A surface rich in prolines and leucines, with charged side chains scattered among them, poses an awkward problem: a binder has to cover greasy patches without stranding polar groups away from water. Here that surface belonged to a DUF4390 domain-containing protein from Aquimonas, possibly just one domain of it.

Target sequence: MASSSLHCASAERLRWSAAGLLMLLAGCGAVDAPRARIEDARRLQRGDSLQLEVQQQLEFQPLMLEALANGIGLRLDYHLQYCESAERAIRSLWLRYYPLAGEYEMRWEGEAQGRRFARRGSLLAALDRIRIELPARADKCELQLRVELERSALPAPLRFPALIGLQDWRLVSGTYRLPAVAAP

Starting minibinder, 63 residues: ESIEEKLRMFRFMMRELEKNSEQIARKSKSREEARRFLEELFRGDEEWTPRLFRKLRREVRKM

A model of the two together, with the target as the first chain:
């Protein structure tokens, strides 16, 4: 990201008066939204279960981190599509802080147990690499994966500002494609 | 979880609502519609019922 903000702020190029104005509007307002990126994903066979190991970068905005510190749960939705089919799955990962216990938690929706962390940095570091359970049928076919913070999962007082497009609450990745494994 | 944790969350959320009040008012065309809009946001939310919302506002006023 070294030169993008400098290009956004630069106004000295006189030869693109109308085009430059349009570029400034498009560059400064729309492009700086917080982002998530899926860097890599691979299938792991763990005994009889299949898992997807995901390496990712999640750029949490300060407001998101402040909400977490105040006990607001954040839900990350992993959208998966298998085998070029219309079948889609959502796996939801909850992040939460318990102020009285002084602990952070990451927990898959539907599971009784999550992982607990004493420090925010440890939670965020653990998010760099996660594992998602996959059905056995996904072992060799193409997968599509993306992640987003689900703004409709926020408590009611926060939901409307989040849904009207305030960038402070937007965290979404592009689609990552994991190719099919060729048959031997 | 605890009442202290719920109050902490409530104070944060009320502060954020106040910060966004101008945008909410613009979308609602009037203060009365903005109030109704906020009441609609709480409707049906089991965790944030209008009764719980009023109770928490009373506790914040005491602080």
């Amino acid at each position: 990201m070294a030169s993008s903000s400098l290009h956004c702020a630069s106004a000295e190029r006189l030869r693109w008066s109308a085009a430059g104005l349009l570029m400034l509007l498009a560059g400064c307002g729309a492009v700086d939204a917080p982002r998530a990126r899926i860097e890599d994903a691979r299938r792991l066979q763990r005994g009889d279960s299949l898992q997807l190991e995901v390496q990712q970068q999640l750029e949490f905005q300060p407001l998101m981190l402040e909400a977490l510190a105040n006990g607001i749960g954040l839900r990350l939705d992993y959208h998966l599509q298998y085998c070029e089919s219309a079948e889609r799955a959502i796996r939801s990962l909850w992040l939460r802080y318990y102020p009285l216990a002084g602990e952070y938690e990451m927990r898959w929706e539907g599971e009784a147990q999550g992982r607990r962390f004493a420090r925010r940095g440890s939670l965020l570091a653990a998010l760099d690499r996660i594992r998602i359970e996959l059905p056995a049928r996904a072992d060799k076919c193409e997968l599509q994966l993306r992640v987003e913070l689900e703004r409709s999962a926020l408590p009611a007082p926060l939901r409307f500002p989040a849904l009207i497009g305030l960038q402070d609450w937007r965290l979404v990745s592009g689609t990552y494609r994991l190719p099919a494994v060729a048959a031997p | 979880e605890s009442i202290e944790e719920k109050l902490r969350m409530f104070r944060f959320m009320m502060r954020e609502l106040e910060k966004n009040s101008e945008q909410i008012a613009r979308k609602s065309k009037s203060r009365e519609e903005a109030r109704r809009f906020l009441e609609e946001l709480f409707r049906g939310d089991e965790e944030w019922t209008p009764r719980l919302f009023r109770k928490l506002r009373r506790e914040v006023r005491k602080m």

Everything said here about structure and binding was computed, and none of it was measured. Each mutant was compared with the template, meaning the best design up to then. Edited residues are always the binder's, and the residues they touch are the target's.

The first mutant had valine in place of Arg8 and glycine in place of Asn20, both in the first helix. The starting design had no reliable placement, so neither had known contacts. Predicted binding was tighter, and this became the template. Val8 lay against target Asn70, while Gly20 found no consistent partner. A compact side chain may suit position 8, though either edit could have been responsible.

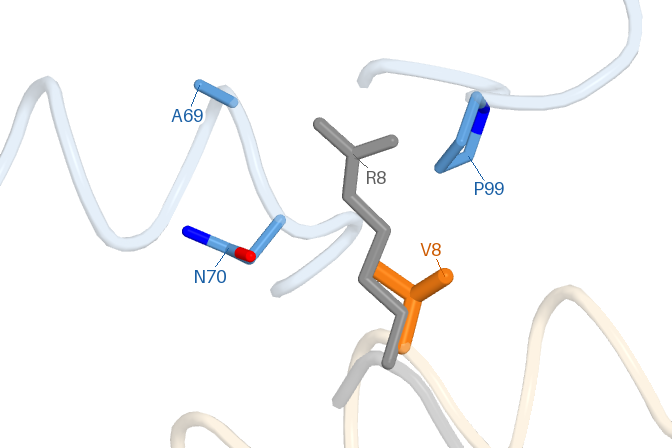
Valine in place of Arg8 near target Asn70 and Pro99, with the old side chain gray, the new one orange and target residues blue. The close-ups each come from a single predicted structure, whose polar contacts are dashed; only those that persist from model to model count as bonds in the text.

Next came tyrosine in place of Phe12, methionine in place of Ile24 and isoleucine in place of Phe37. Phe12 had nestled among target Leu63, Glu66, Ala67, Asn70, Ile72 and Leu158, and the other two touched Phe160. This mutant was predicted to bind more weakly. It could not be placed reliably, perhaps because two hydrophobic patches changed together.

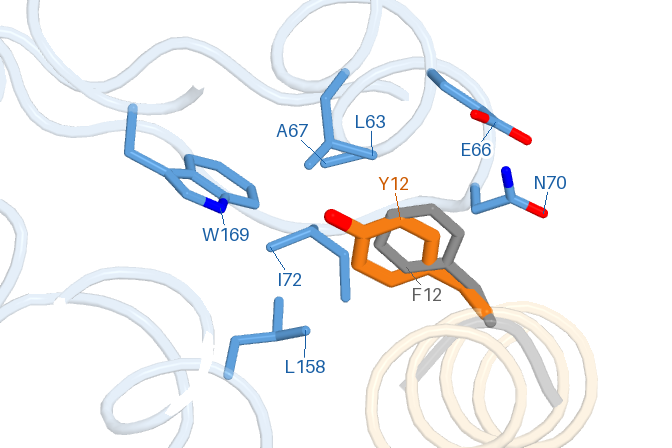
Tyrosine in place of Phe12, overlaid on the template's pose, near target Leu63, Ile72 and Leu158.

Serine in place of Met9, which touched Gly71 and Ile72, was paired with glutamine in place of Phe12 in its pocket. Predicted binding was far weaker, with no dependable pose. Both edits probably stripped hydrophobic cover from target Ile72.

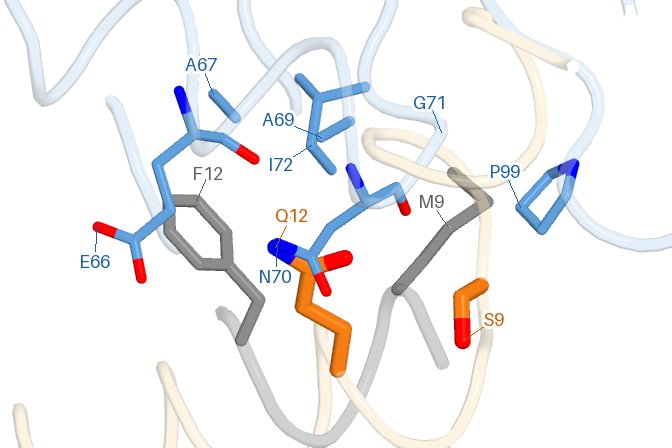
Glutamine in place of Phe12 and serine in place of Met9, overlaid on the template's pose, near target Gly71 and Ile72.

Another mutant put methionine in place of Phe12 and leucine in place of Glu16, which shared the ring's contacts with Leu63 and Leu158. It was expected to bind much more weakly and had no clear placement. Greasiness alone was apparently not enough here.

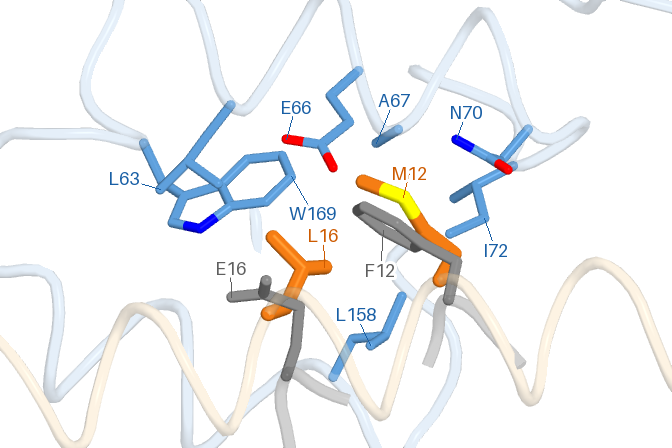
Methionine in place of Phe12 and leucine in place of Glu16, near target Leu63, Glu66 and Leu158.

Proline went in place of both Ser21, which had no regular partner, and Phe42, which rested on Pro157 from the second helix. The prediction was for weaker binding, and the pose became uncertain. Proline lacks a backbone NH and may have distorted either helix.

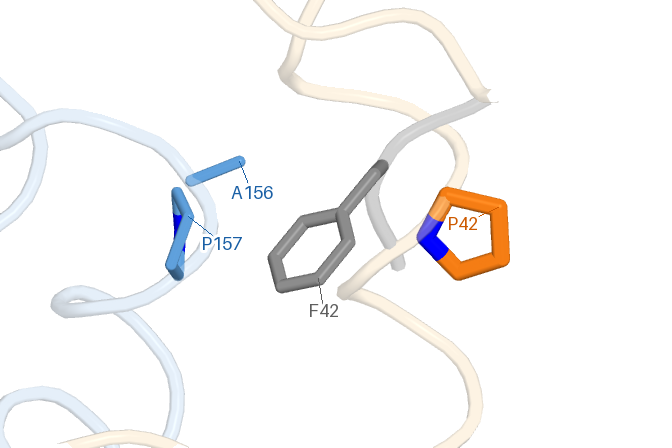
Proline in place of Phe42, near target Ala156 and Pro157.

Then came lysine in place of Glu5, arginine in place of the pocket residue Phe12 and isoleucine in place of Leu38. Glu5 had touched Pro99 and Leu100, hydrogen-bonding to the latter's backbone, and Leu38 had touched Phe160. Modelled binding weakened sharply, leaving no trustworthy pose. Lysine cannot accept a hydrogen bond, and arginine may have brought charge into a largely nonpolar pocket.

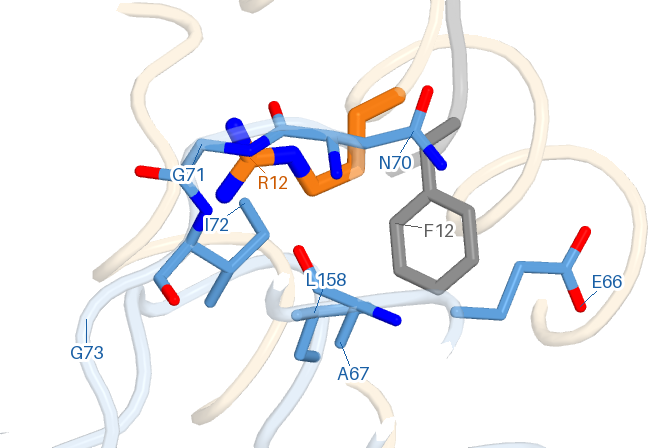
Arginine in place of Phe12, overlaid on the template's pose, near target Glu66, Ile72 and Leu158.

Aspartate in place of Glu5, the Leu100 partner, was combined with tyrosine in place of Phe12 in the pocket. Predicted binding was about the same, so the template stayed. Asp5 kept the backbone hydrogen bond, and Tyr12 kept every pocket contact except Leu63. An acid and an aromatic ring seemed to suffice, suggesting that tyrosine alone did not explain the second mutant's result.

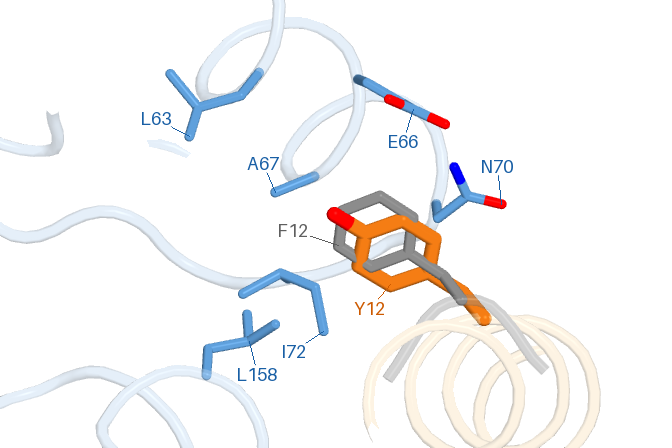
Tyrosine in place of Phe12, among target Leu63, Glu66, Ala67, Asn70, Ile72 and Leu158.

The following mutant carried threonine in place of Ser2, which grazed Leu100, and lysine in place of Glu16, beside Leu63 and Leu158. It was predicted to bind more weakly and lacked a settled pose. With target Glu66 nearby lysine looked plausible, and the contacts do not explain the loss.

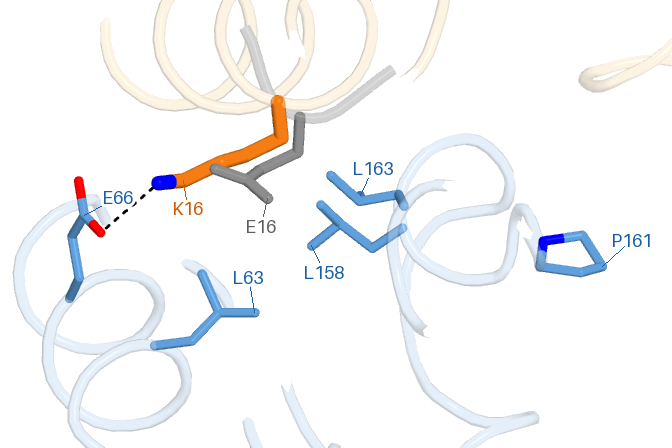
Lysine in place of Glu16, near target Leu63, Glu66 and Leu158.

The same two positions, with the same contacts, then received alanine in place of Ser2 and methionine in place of Glu16. Computed binding was far weaker, again without a reliable pose. Glutamate may offer something that leucine, lysine and methionine lack, although it was never replaced alone.

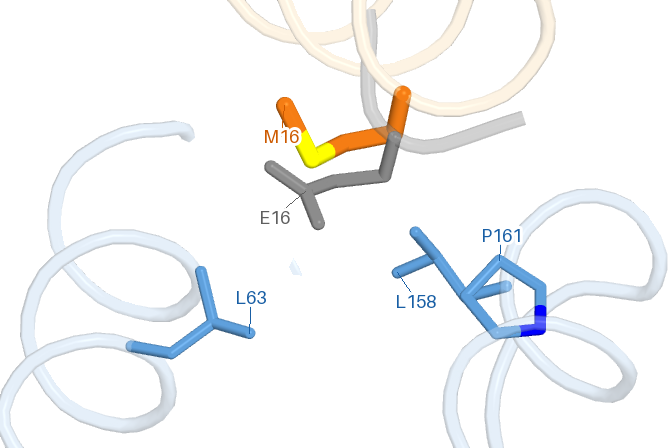
Methionine in place of Glu16, overlaid on the template's pose, near target Leu63, Leu158 and Pro161.

In the second helix, isoleucine in place of Leu38, a Phe160 contact, came with tyrosine in place of Asp45. That aspartate had hydrogen-bonded to the Ala156 backbone and formed a salt bridge with Arg159. This mutant was predicted to bind far more tightly and became the template. Tyr45 rested on Pro157, and Ile38 had no lasting contact. The binder shifted, moving its Ile24 from target Phe160 to Leu166 and bringing its Phe37 against Ile164. Aromatic rings pack well on proline, which may have outweighed the exposed polar bonds given up.

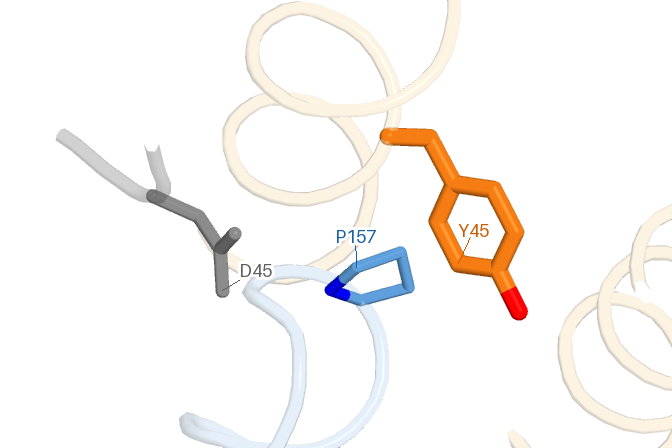
Tyrosine in place of Asp45 by target Pro157, with the old binder overlaid on the new pose.

Phenylalanine was next put in place of both Arg15, salt-bridged to Glu66, and Trp48, which lay on Pro157. Much weaker binding was predicted, with no convincing placement. Losing the charge pair, shrinking the ring, or both could account for it.

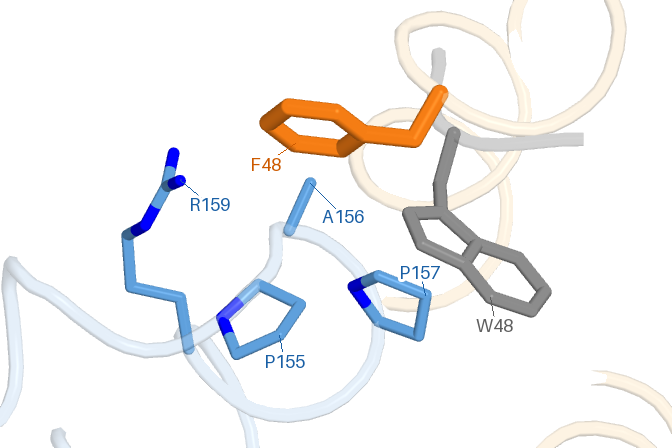
Phenylalanine in place of Trp48, overlaid on the template's pose, near target Pro155 and Pro157.

Another mutant combined phenylalanine in place of Lys27, aspartate in place of Glu40 and isoleucine in place of Leu41. The originals had brushed Leu166, touched Phe160 and touched Pro161, respectively. Predicted binding fell steeply and the pose was lost. Aspartate has less reach and isoleucine branches near the backbone, so packing may have suffered.

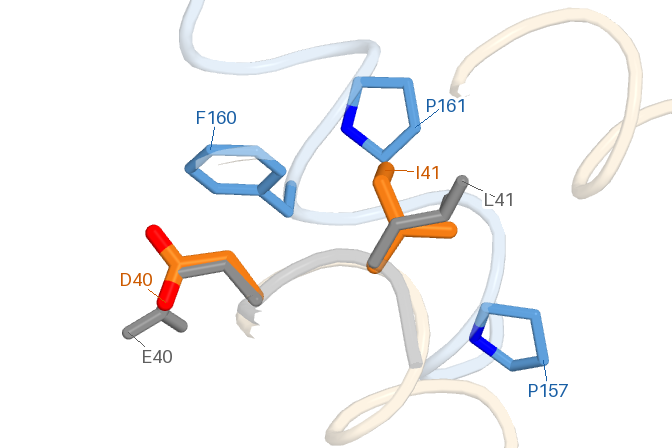
Isoleucine in place of Leu41 and aspartate in place of Glu40, overlaid on the template's pose, near target Phe160 and Pro161.

Alanine in place of Glu1, which only skimmed Gly71, accompanied methionine in place of the pocket's Phe12. The mutant was expected to bind far more weakly and could not be placed with confidence. Since Glu1 touched so little, the missing ring was the likelier cause.

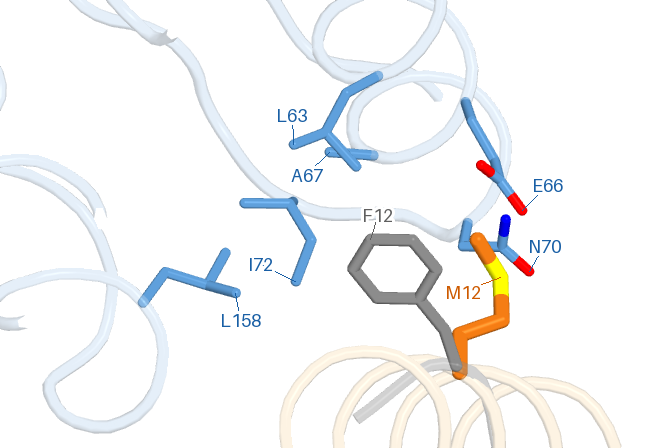
Methionine in place of Phe12, overlaid on the template's pose, near target Leu63, Ile72 and Leu158.

Glutamate went in place of Gln23, which touched Leu166 and hydrogen-bonded to Gln167, and glutamine in place of Tyr45, on Pro157. Binding was modelled as much weaker. The binder shifted, with Glu23 meeting Ile164 and Gln45 meeting Ala156. This fitted a preference for a ring on Pro157, though the lost hydrogen bond could also have mattered.

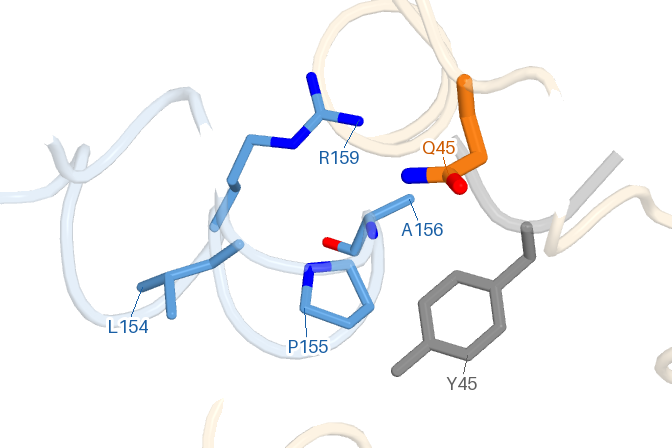
Glutamine in place of Tyr45 near target Pro155 and Ala156, with the old binder overlaid on the new pose.

Then came aspartate in place of Glu5, arginine in place of Met9 and isoleucine in place of Gly20. Glu5 had held Pro99 and Leu100, Met9 had touched Gly71 and Ile72, and Gly20 had just reached Leu166 and Gln167. This mutant was predicted to bind more tightly and became the template. Asp5 kept the backbone bond and added Tyr98, while Ile20 met Pro161 and Gln167. Arg9 still covered Ile72, despite lying near the like-charged Arg96. Elsewhere, the binder's Glu16 gained a hydrogen bond to Gln167, its Phe12 lost Leu63 and Leu158, and its Arg15 lost the salt bridge. Filling the gap at position 20 was a plausible benefit, but no edit was isolated.

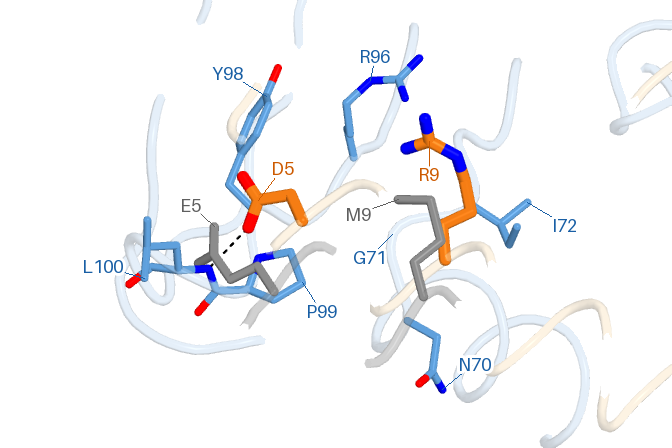
Aspartate in place of Glu5 and arginine in place of Met9, near target Ile72, Arg96, Tyr98 and Leu100.

That mutant was the best overall, with a confidently modelled interface and far tighter predicted binding than the start. It carried Asp5, Val8, Arg9, Ile20, Ile38 and Tyr45.

Final sequence: ESIEDKLVRFRFMMRELEKISEQIARKSKSREEARRFIEELFRGYEEWTPRLFRKLRREVRKM

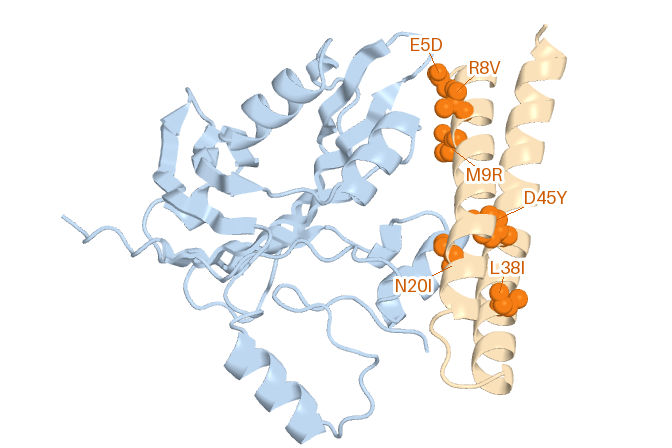
The whole final complex, with the target pale blue, the binder pale orange and side chains that differ from the start as orange spheres.

For this target, the predictions favored an aromatic ring at binder position 12 against Ala67, Asn70 and Ile72, and large aromatics at 45 and 48 over Pro157. Hydrophobic binder residues at 13, 20, 24 and 37 covered the target's patch from Pro155 to Leu166, with a compact valine at 8 by Asn70 and Pro99. The favored polar anchors were an acid at 5 for the target's Leu100 backbone, glutamate at 16 for its Gln167, and lysine at 19 for its Glu66. Since edits always came in groups, the warnings are tentative, but the predictions argued against nonaromatic residues at 12 or 45, replacing Glu16, and prolines within the helices.